The surface that this nanobody covered on small ribosomal subunit protein bS6, from Bdellovibrio bacteriovorus, lay where a lysine-rich helix met a group of strands. It offered positive charge, hydrophobic side chains and exposed backbone. All structures and outcomes here were computed rather than measured, with every statement about binding resting on a prediction for the interface.

Target sequence: METTTTKKPYEVVVLMHPDASLEEQKDLFKKNKATIESYKGSINSLETWGKRTLATPIGKLKKAIYFHSTFEADTQAIAELERTMRINDKVLRFMHTRLDERTSLGKFMEGFKKGLAESAAREKEREAKAAARKAAFAAAKAERSERYDKGE

Starting nanobody: QVQLQESGGGLVQPGGSLRLSCAASGFTFEDYSMGWVRQAPGEGREWVSAITWILDITYYADSVKGRFTIARDNVKNTLYLLMDSLKSDDTAVYYCARPADNYWPPGTEFAYWGQGTQVTVSS

A model of the two together, with the target as the first chain:
Amino acid sequence: METTTTKKPYEVVVLMHPDASLEEQKDLFKKNKATIESYKGSINSLETWGKRTLATPIGKLKKAIYFHSTFEADTQAIAELERTMRINDKVLRFMHTRLDERTSLGKFMEGFKKGLAESAAREKEREAKAAARKAAFAAAKAERSERYDKGE
Amino acid sequence: QVQLQESGGGLVQPGGSLRLSCAASGFTFEDYSMGWVRQAPGEGREWVSAITWILDITYYADSVKGRFTIARDNVKNTLYLLMDSLKSDDTAVYYCARPADNYWPPGTEFAYWGQGTQVTVSS
């Protein structure tokens, strides 16, 4: 007689509409938590990284609110989570990935946190380089204008 | 103006318990993740625990897991740290902390700090 449900570890990335209110954000994850718990699961982490520029726009939207979560649940929980997120008009995208059972959730979280920190550092560096290039272009334009005024 | 005021520290014997409180004002408390950091004399600050603004997901440093419990009361605008099975190396000033914005992941930089409350574990 077999009645045992096997929990599996998952990660999910959820992108919400950039205008989603804090309450709409809270309500989504309250509902997702209730679903996970109804499938004998639990949430291990939930991280919010704010509005991020999309690599590929979704329609006219160039930004979204990024969430990353890890949880354990019966595999059947995924279908219900995706069903309810699909009908939520503030959820733009979601992607569930089943984590490698040989990799602990703790080790995965350390790697994920490092990757997010590196991504934030790359974005900050890119913005600094763009500002430097803009400043260099403006200085070169000013020098060209000054030379022109003097006798060209 | 963000204000954080810790209380509940004191002298306790090894194996004892304490509950720290942090009264928060000057911001919408329920919209921010919160955390605890400690500093022993002559040492750097050590991250202890954090709790998220969505779903109250909790995180703990390995040194305190199973002994400490973080909690929040969004009605009273108060953050708690329940400390059980205290050890002498838990002796430190404990600070309540808040990140710069509400999209801060736990365990990283805090921007606002309280004055701290002293916890001393000694026989």
């Amino acid at each position: 007689m077999e009645t045992t449900t096997t929990k599996k570890p998952y990660e999910v990335v959820v992108l919400m509409h950039p205008d989603a209110s804090l309450e709409e954000q809270k309500d989504l994850f309250k509902k997702n938590k209730a679903t996970i718990e109804s499938y004998k699961g639990s949430i291990n982490s939930l991280e919010t990284w704010g509005k991020r520029t999309l690599a590929t726009p979704i329609g006219k939207l160039k930004k979204a609110i990024y969430f990353h979560s890890t949880f354990e649940a019966d595999t059947q929980a995924i279908a219900e989570l995706e069903r309810t997120m699909r009908i939520n008009d503030k959820v733009l995208r979601f992607m569930h990935t089943r984590l490698d059972e040989r990799t602990s959730l703790g080790k995965f979280m350390e790697g994920f946190k490092k990757g997010l920190a590196e991504s934030a550092a790359r974005e900050k560096e890119r913005e600094a380089k763009a500002a430097a290039r803009k400043a260099a272009f403006a200085a070169a334009k000013a020098e060209r204008s000054e030379r022109y005024d003097k006798g060209e | 103006q963000v204000q954080l005021q810790e209380s509940g520290g004191g002298l306790v014997q090894p194996g004892g318990s304490l509950r720290l409180s942090c009264a928060a004002s000057g911001f919408t408390f329920e919209d921010y993740s919160m955390g605890w950091v400690r500093q022993a004399p002559g040492e750097g600050r050590e991250w202890v625990s954090a709790i998220t603004w969505i779903l109250d997901i909790t995180y703990y440093a390995d040194s305190v897991k199973g002994r400490f419990t973080i909690a929040r009361d969004n009605v009273k605008n108060t953050l708690y740290l329940l400390m059980d099975s205290l050890k002498s190396d838990d002796t430190a000033v404990y600070y309540c902390a808040r990140p710069a914005d509400n999209y801060w992941p736990p365990g990283t930089e805090f921007a606002y700090w309280g004055q701290g409350t002293q916890v001393t574990v000694s026989s």

Numbering runs sequentially along each chain, not by an antibody scheme, and residues are the binder's unless marked as the target's. At the start, Asp31 of CDR1 paired with target Lys26, CDR2 spanned the helix and strands, and CDR3 lay around target Trp49. A script chose the changes, making each mutant from the best design so far, the incumbent, against which it was then compared.

Trp104→Thr, in CDR3, left predicted affinity about the same. Both side chains only grazed target Thr48, suggesting that the large ring had contributed little. The starting design remained the incumbent.

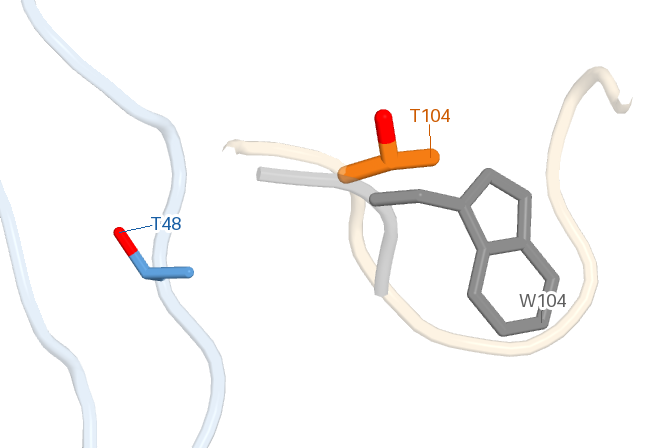
Trp104→Thr beside target Thr48, with the old side chain in gray, the new one in orange and the target in blue. These views use one predicted model apiece and draw its polar contacts as dashes; a bond that most other predictions lack is treated as absent in the text.

With Asp31→Leu and Trp53→Glu, predicted affinity was far lower. Asp31 had formed a salt bridge with target Lys26, while Trp53 of CDR2 had rested on target Leu22, Gln25 and Lys26. The mutant could not be placed reliably, so losing the charge pair and the aromatic surface was only a plausible explanation.

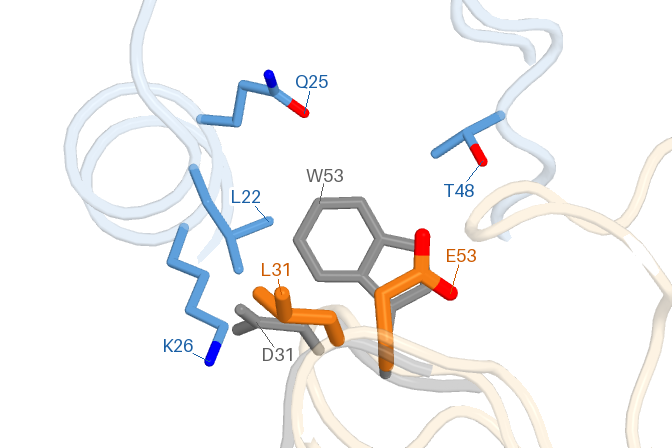
Trp53→Glu and Asp31→Leu, with target Leu22, Gln25, Lys26 and Thr48.

Pro105→Asn, in CDR3, increased predicted affinity and gave a new incumbent. Proline had touched only target Trp49. Asparagine kept that contact, reached target Glu47 and hydrogen-bonded to the backbone of target Thr48, which probably helped, since an amide can satisfy exposed backbone as proline's ring cannot. Trp53 also gained a hydrogen bond to target Thr48.

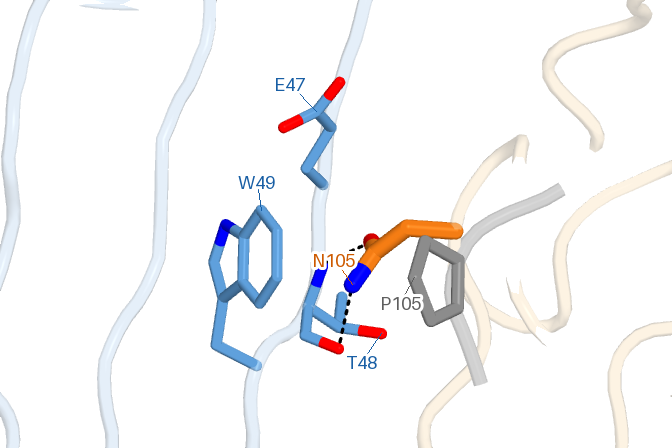
Pro105→Asn among target Glu47, Thr48 and Trp49.

Computed binding held roughly steady with Pro99→Thr and Asn105→Thr, and neither was kept. Position 99 in CDR3 had no lasting target contact in either form. Threonine at 105 still lay against target Glu47 and Trp49 but lacked the backbone hydrogen bond, so that bond appeared dispensable here.

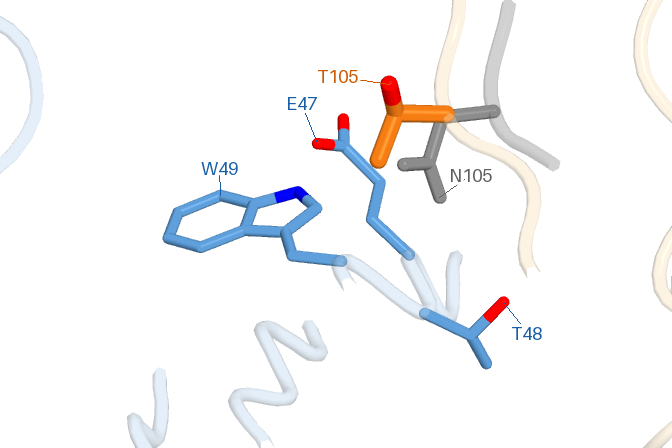
Asn105→Thr, with target Glu47, Thr48 and Trp49.

Ile57→Phe with Asn102→His made little difference to predicted affinity, and the incumbent stayed. In CDR2, the ring extended contact from target Ser45 and Leu46 to target Ile43 and Asn44, while position 102 in CDR3 still touched target Leu22. Losses elsewhere, including the bond from Trp53 to target Thr48, may have offset the wider coverage.

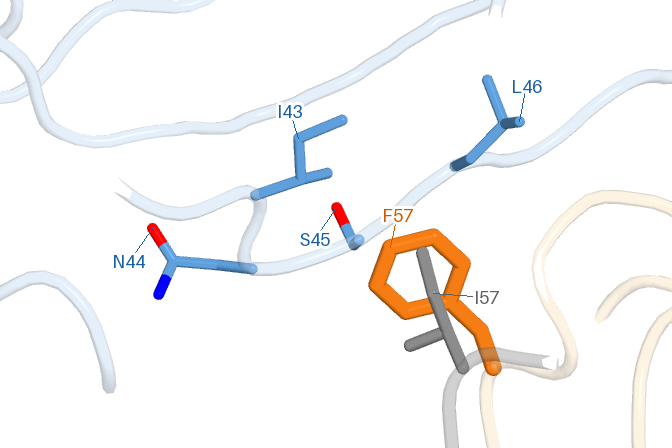
Ile57→Phe along target Ile43, Asn44, Ser45 and Leu46.

Trp53→Asp and Tyr59→Trp sent computed binding sharply down. Trp53 had covered the helix, and Tyr59 of CDR2 had hydrogen-bonded to the backbone of target Leu46. No dependable bound arrangement emerged. Both mutants with an acid at 53 had now fared badly, hinting at a need for nonpolar surface, though each carried another change.

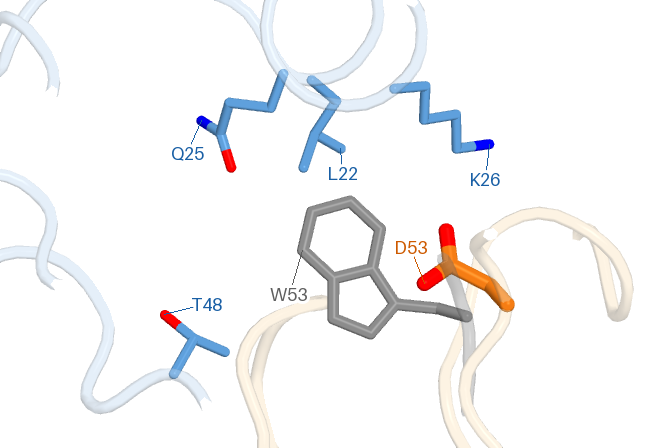
Trp53→Asp, with target Leu22, Gln25, Lys26 and Thr48.

The mutant carrying Glu30→Asp and Asn105→Thr roughly matched the incumbent in predicted affinity and was set aside. In CDR1, Asp30 kept a backbone hydrogen bond to target Lys26 and added a salt bridge to it, while Thr105 again gave up the bond to target Thr48. The effects may have cancelled, or both may have been small.

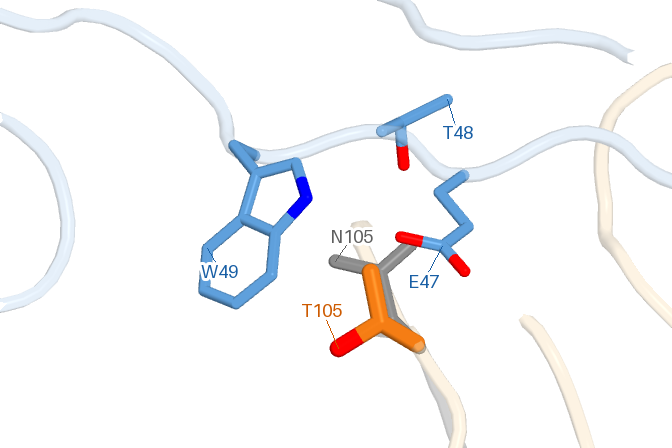
Asn105→Thr near target Glu47, Thr48 and Trp49.

Predicted affinity decreased with Asp31→Met and Ile57→Val. Methionine still touched target Leu22 but had no charge to pair with target Lys26, and the shorter valine no longer reached target Leu46. Glu30 also lost its bond to that lysine. Any of these losses could have mattered.

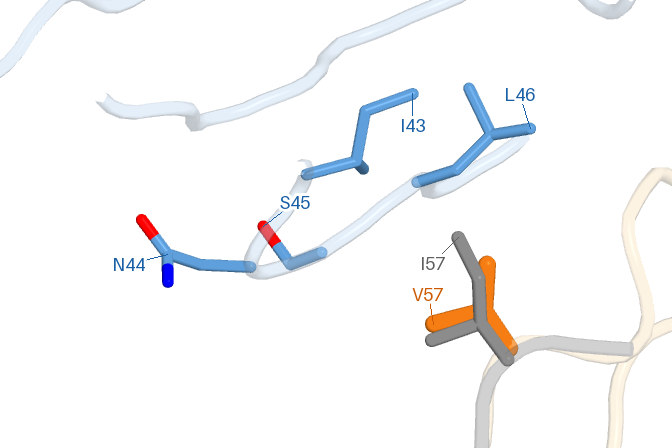
Ile57→Val beside target Ile43, Asn44, Ser45 and Leu46.

After Trp53→Val and Pro106→Trp, computed binding was essentially unchanged, as was the incumbent. Valine kept only the contact with target Leu22, while Trp106 in CDR3 hydrogen-bonded to target Glu47, which proline had merely brushed, and reached target Lys113. A ring at 53 thus seemed optional, at least alongside Trp106.

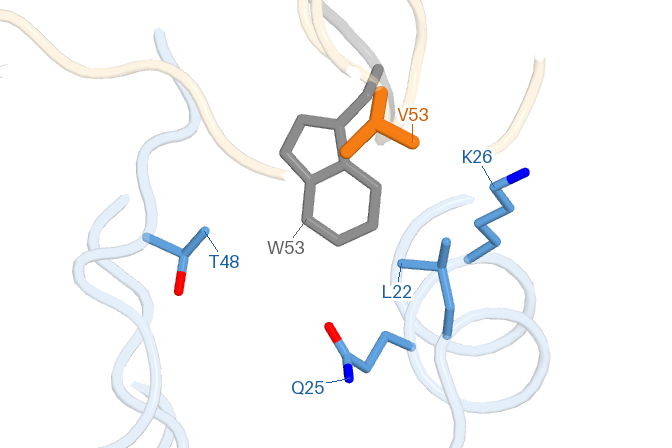
Trp53→Val, with target Leu22, Gln25, Lys26 and Thr48.

Computed binding went up with Thr52→Ile and Asn102→His, and both were carried forward. Position 52 in CDR2 touched the strand only lightly before and after, and position 102 stayed on target Leu22. Ile54 gained contact with target Phe67, but it had also done so in mutants that brought no improvement. The contacts did not explain this gain.

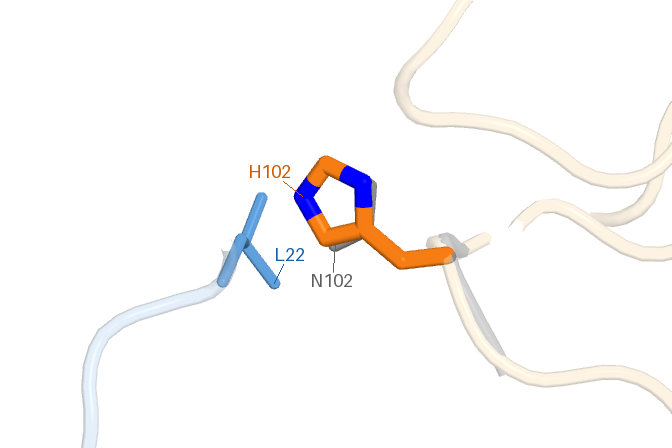
Asn102→His next to target Leu22.

Ile54→Asp together with Tyr103→Val lowered predicted affinity. Ile54 of CDR2 had nestled among target Gln25, Phe29, Leu46 and Phe67, whereas aspartate paired with target Lys30 as the binder shifted. In CDR3, valine lost tyrosine's hydrogen bond to target Gln25 and its reach to target Trp49, Gly50 and Ile65. The new salt bridge apparently could not repay so much lost packing.

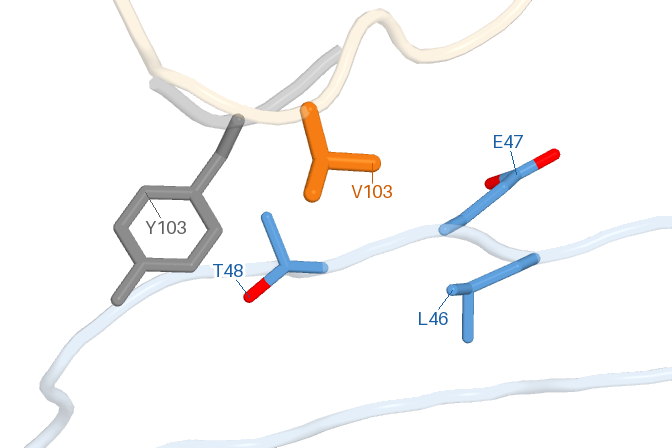
Tyr103→Val near target Leu46, Glu47 and Thr48, with the old binder laid onto the new pose.

For Trp53→Phe with Ile57→Phe, predicted affinity was higher, and this mutant became the incumbent. The smaller ring at 53 still covered target Leu22 and Lys26. Phe57 lay along target Ile43 through Leu46, a stretch that isoleucine had only skimmed. That coverage may have helped, but Phe57 had brought no gain in its earlier pairing, so neither change could be credited alone.

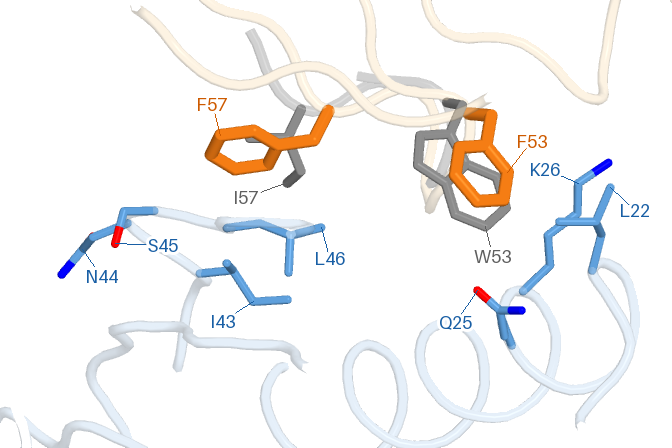
Trp53→Phe and Ile57→Phe, with target Leu22, Gln25, Lys26 and Ile43 through Leu46.

Ile52→Leu and Asn105→Met left computed binding about level and were not adopted. Leucine settled against target Leu46, while methionine kept target Trp49 but lost target Glu47 and the bond to target Thr48. A small gain may have balanced a small loss.

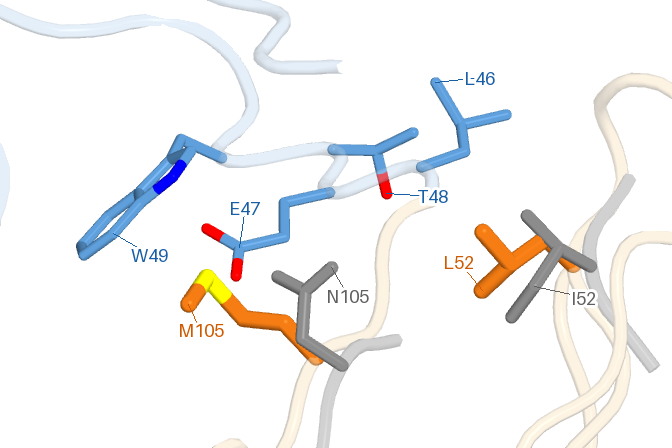
Asn105→Met and Ile52→Leu along target Leu46, Glu47, Thr48 and Trp49.

With Asp31→Trp and Ile54→Leu, computed binding went down. Tryptophan spread over target Leu22, Glu23 and Lys26 but gave up the salt bridge. Leucine retained isoleucine's partners and added target Lys26 and Thr48. Broader contact was not enough, perhaps because the charge pair or isoleucine's shape mattered more.

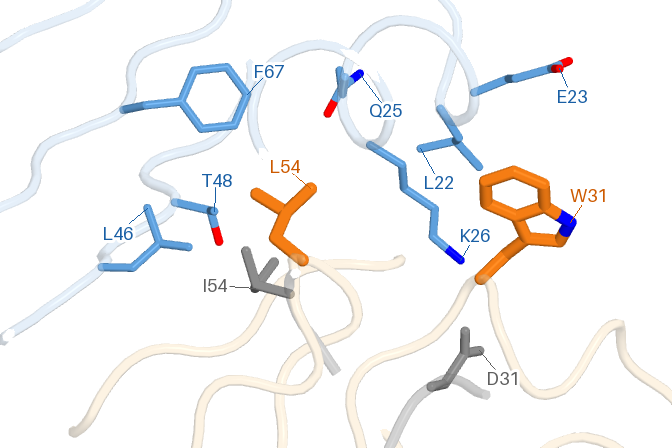
Ile54→Leu and Asp31→Trp among target Leu22, Glu23, Gln25, Lys26, Leu46, Thr48 and Phe67.

Asn105→Met on its own slightly decreased predicted affinity. Methionine again touched only target Trp49, losing target Glu47 and the backbone bond. Since threonine had kept the glutamate contact at no evident cost, a small polar side chain seemed to suit this site.

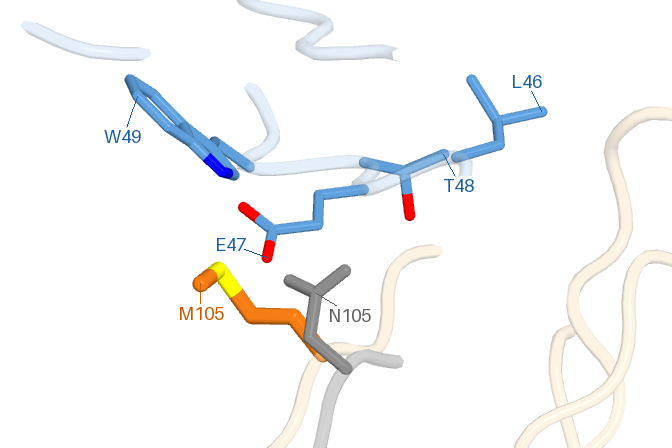
Asn105→Met beside target Leu46, Glu47, Thr48 and Trp49.

Ile54→Ser and Tyr59→Thr greatly decreased predicted affinity. Serine left the hydrophobic patch and hydrogen-bonded to target Lys26, while the short threonine lost tyrosine's bond to the backbone of target Leu46. The binder shifted, taking Leu55 off target Phe29 and bringing Glu30 near the like charge of target Glu23. Two anchors had probably gone at once.

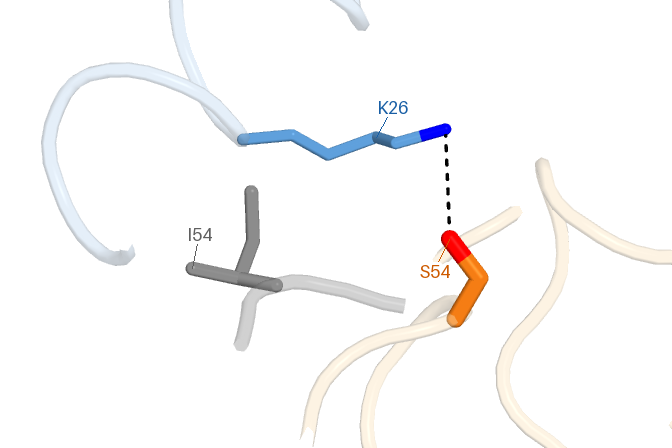
Ile54→Ser near target Lys26, with the old binder laid onto the new pose.

Predicted affinity was much lower with Asp31→Lys and Phe53→Tyr. Tyrosine kept the ring's contacts and hydrogen-bonded to target Gln25, although Tyr103 lost its own bond to that residue. Lysine removed the salt bridge and brought positive charge to a lysine-rich helix, the likelier cause, though it was not tested alone.

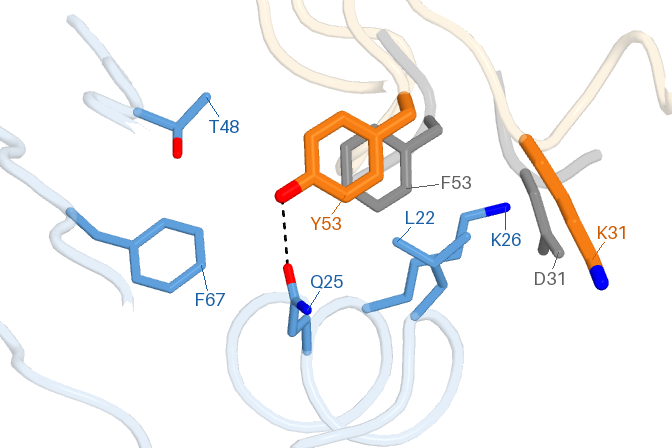
Phe53→Tyr and Asp31→Lys, with target Leu22, Gln25, Lys26, Thr48 and Phe67.

The best design overall carried Thr52→Ile, Trp53→Phe, Ile57→Phe, Asn102→His and Pro105→Asn. Its predicted affinity was far higher than that of the starting nanobody, and its interface was modelled with confidence.

Its sequence: QVQLQESGGGLVQPGGSLRLSCAASGFTFEDYSMGWVRQAPGEGREWVSAIIFILDFTYYADSVKGRFTIARDNVKNTLYLLMDSLKSDDTAVYYCARPADHYWNPGTEFAYWGQGTQVTVSS

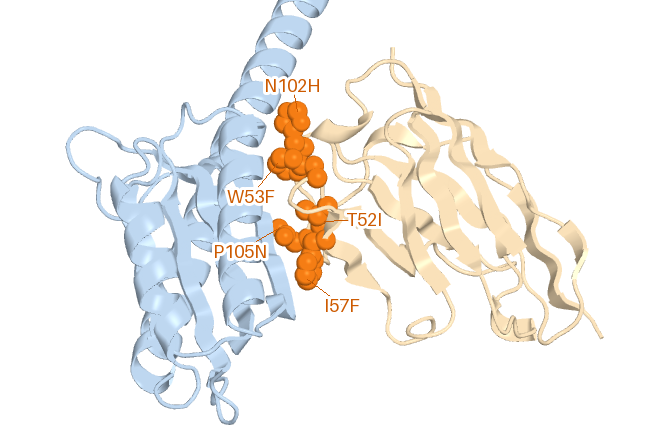
The whole final complex, with the target in pale blue, the binder in pale orange and the side chains that differ from the start as orange spheres.

Against the helix, the predictions favored aspartate at 31, paired with target Lys26, and a nonpolar side chain such as phenylalanine at 53, over target Leu22. They favored isoleucine at 54 in the patch formed by target Phe29, Leu46 and Phe67, with Leu55 alongside. Along the strands, they favored a ring at 57 when combined with Phe53, tyrosines at 59 and 103 for reach and hydrogen bonding, and a small polar residue such as asparagine at 105. Ile52 and His102 helped as a pair, for unclear reasons.

The predictions argued against removing or reversing the charge at 31, placing an acid at 53, making 54 polar or shortening either tyrosine, although each warning came from paired changes. Overall, they favored matching the chemistry of each part of this surface over simply touching more of it.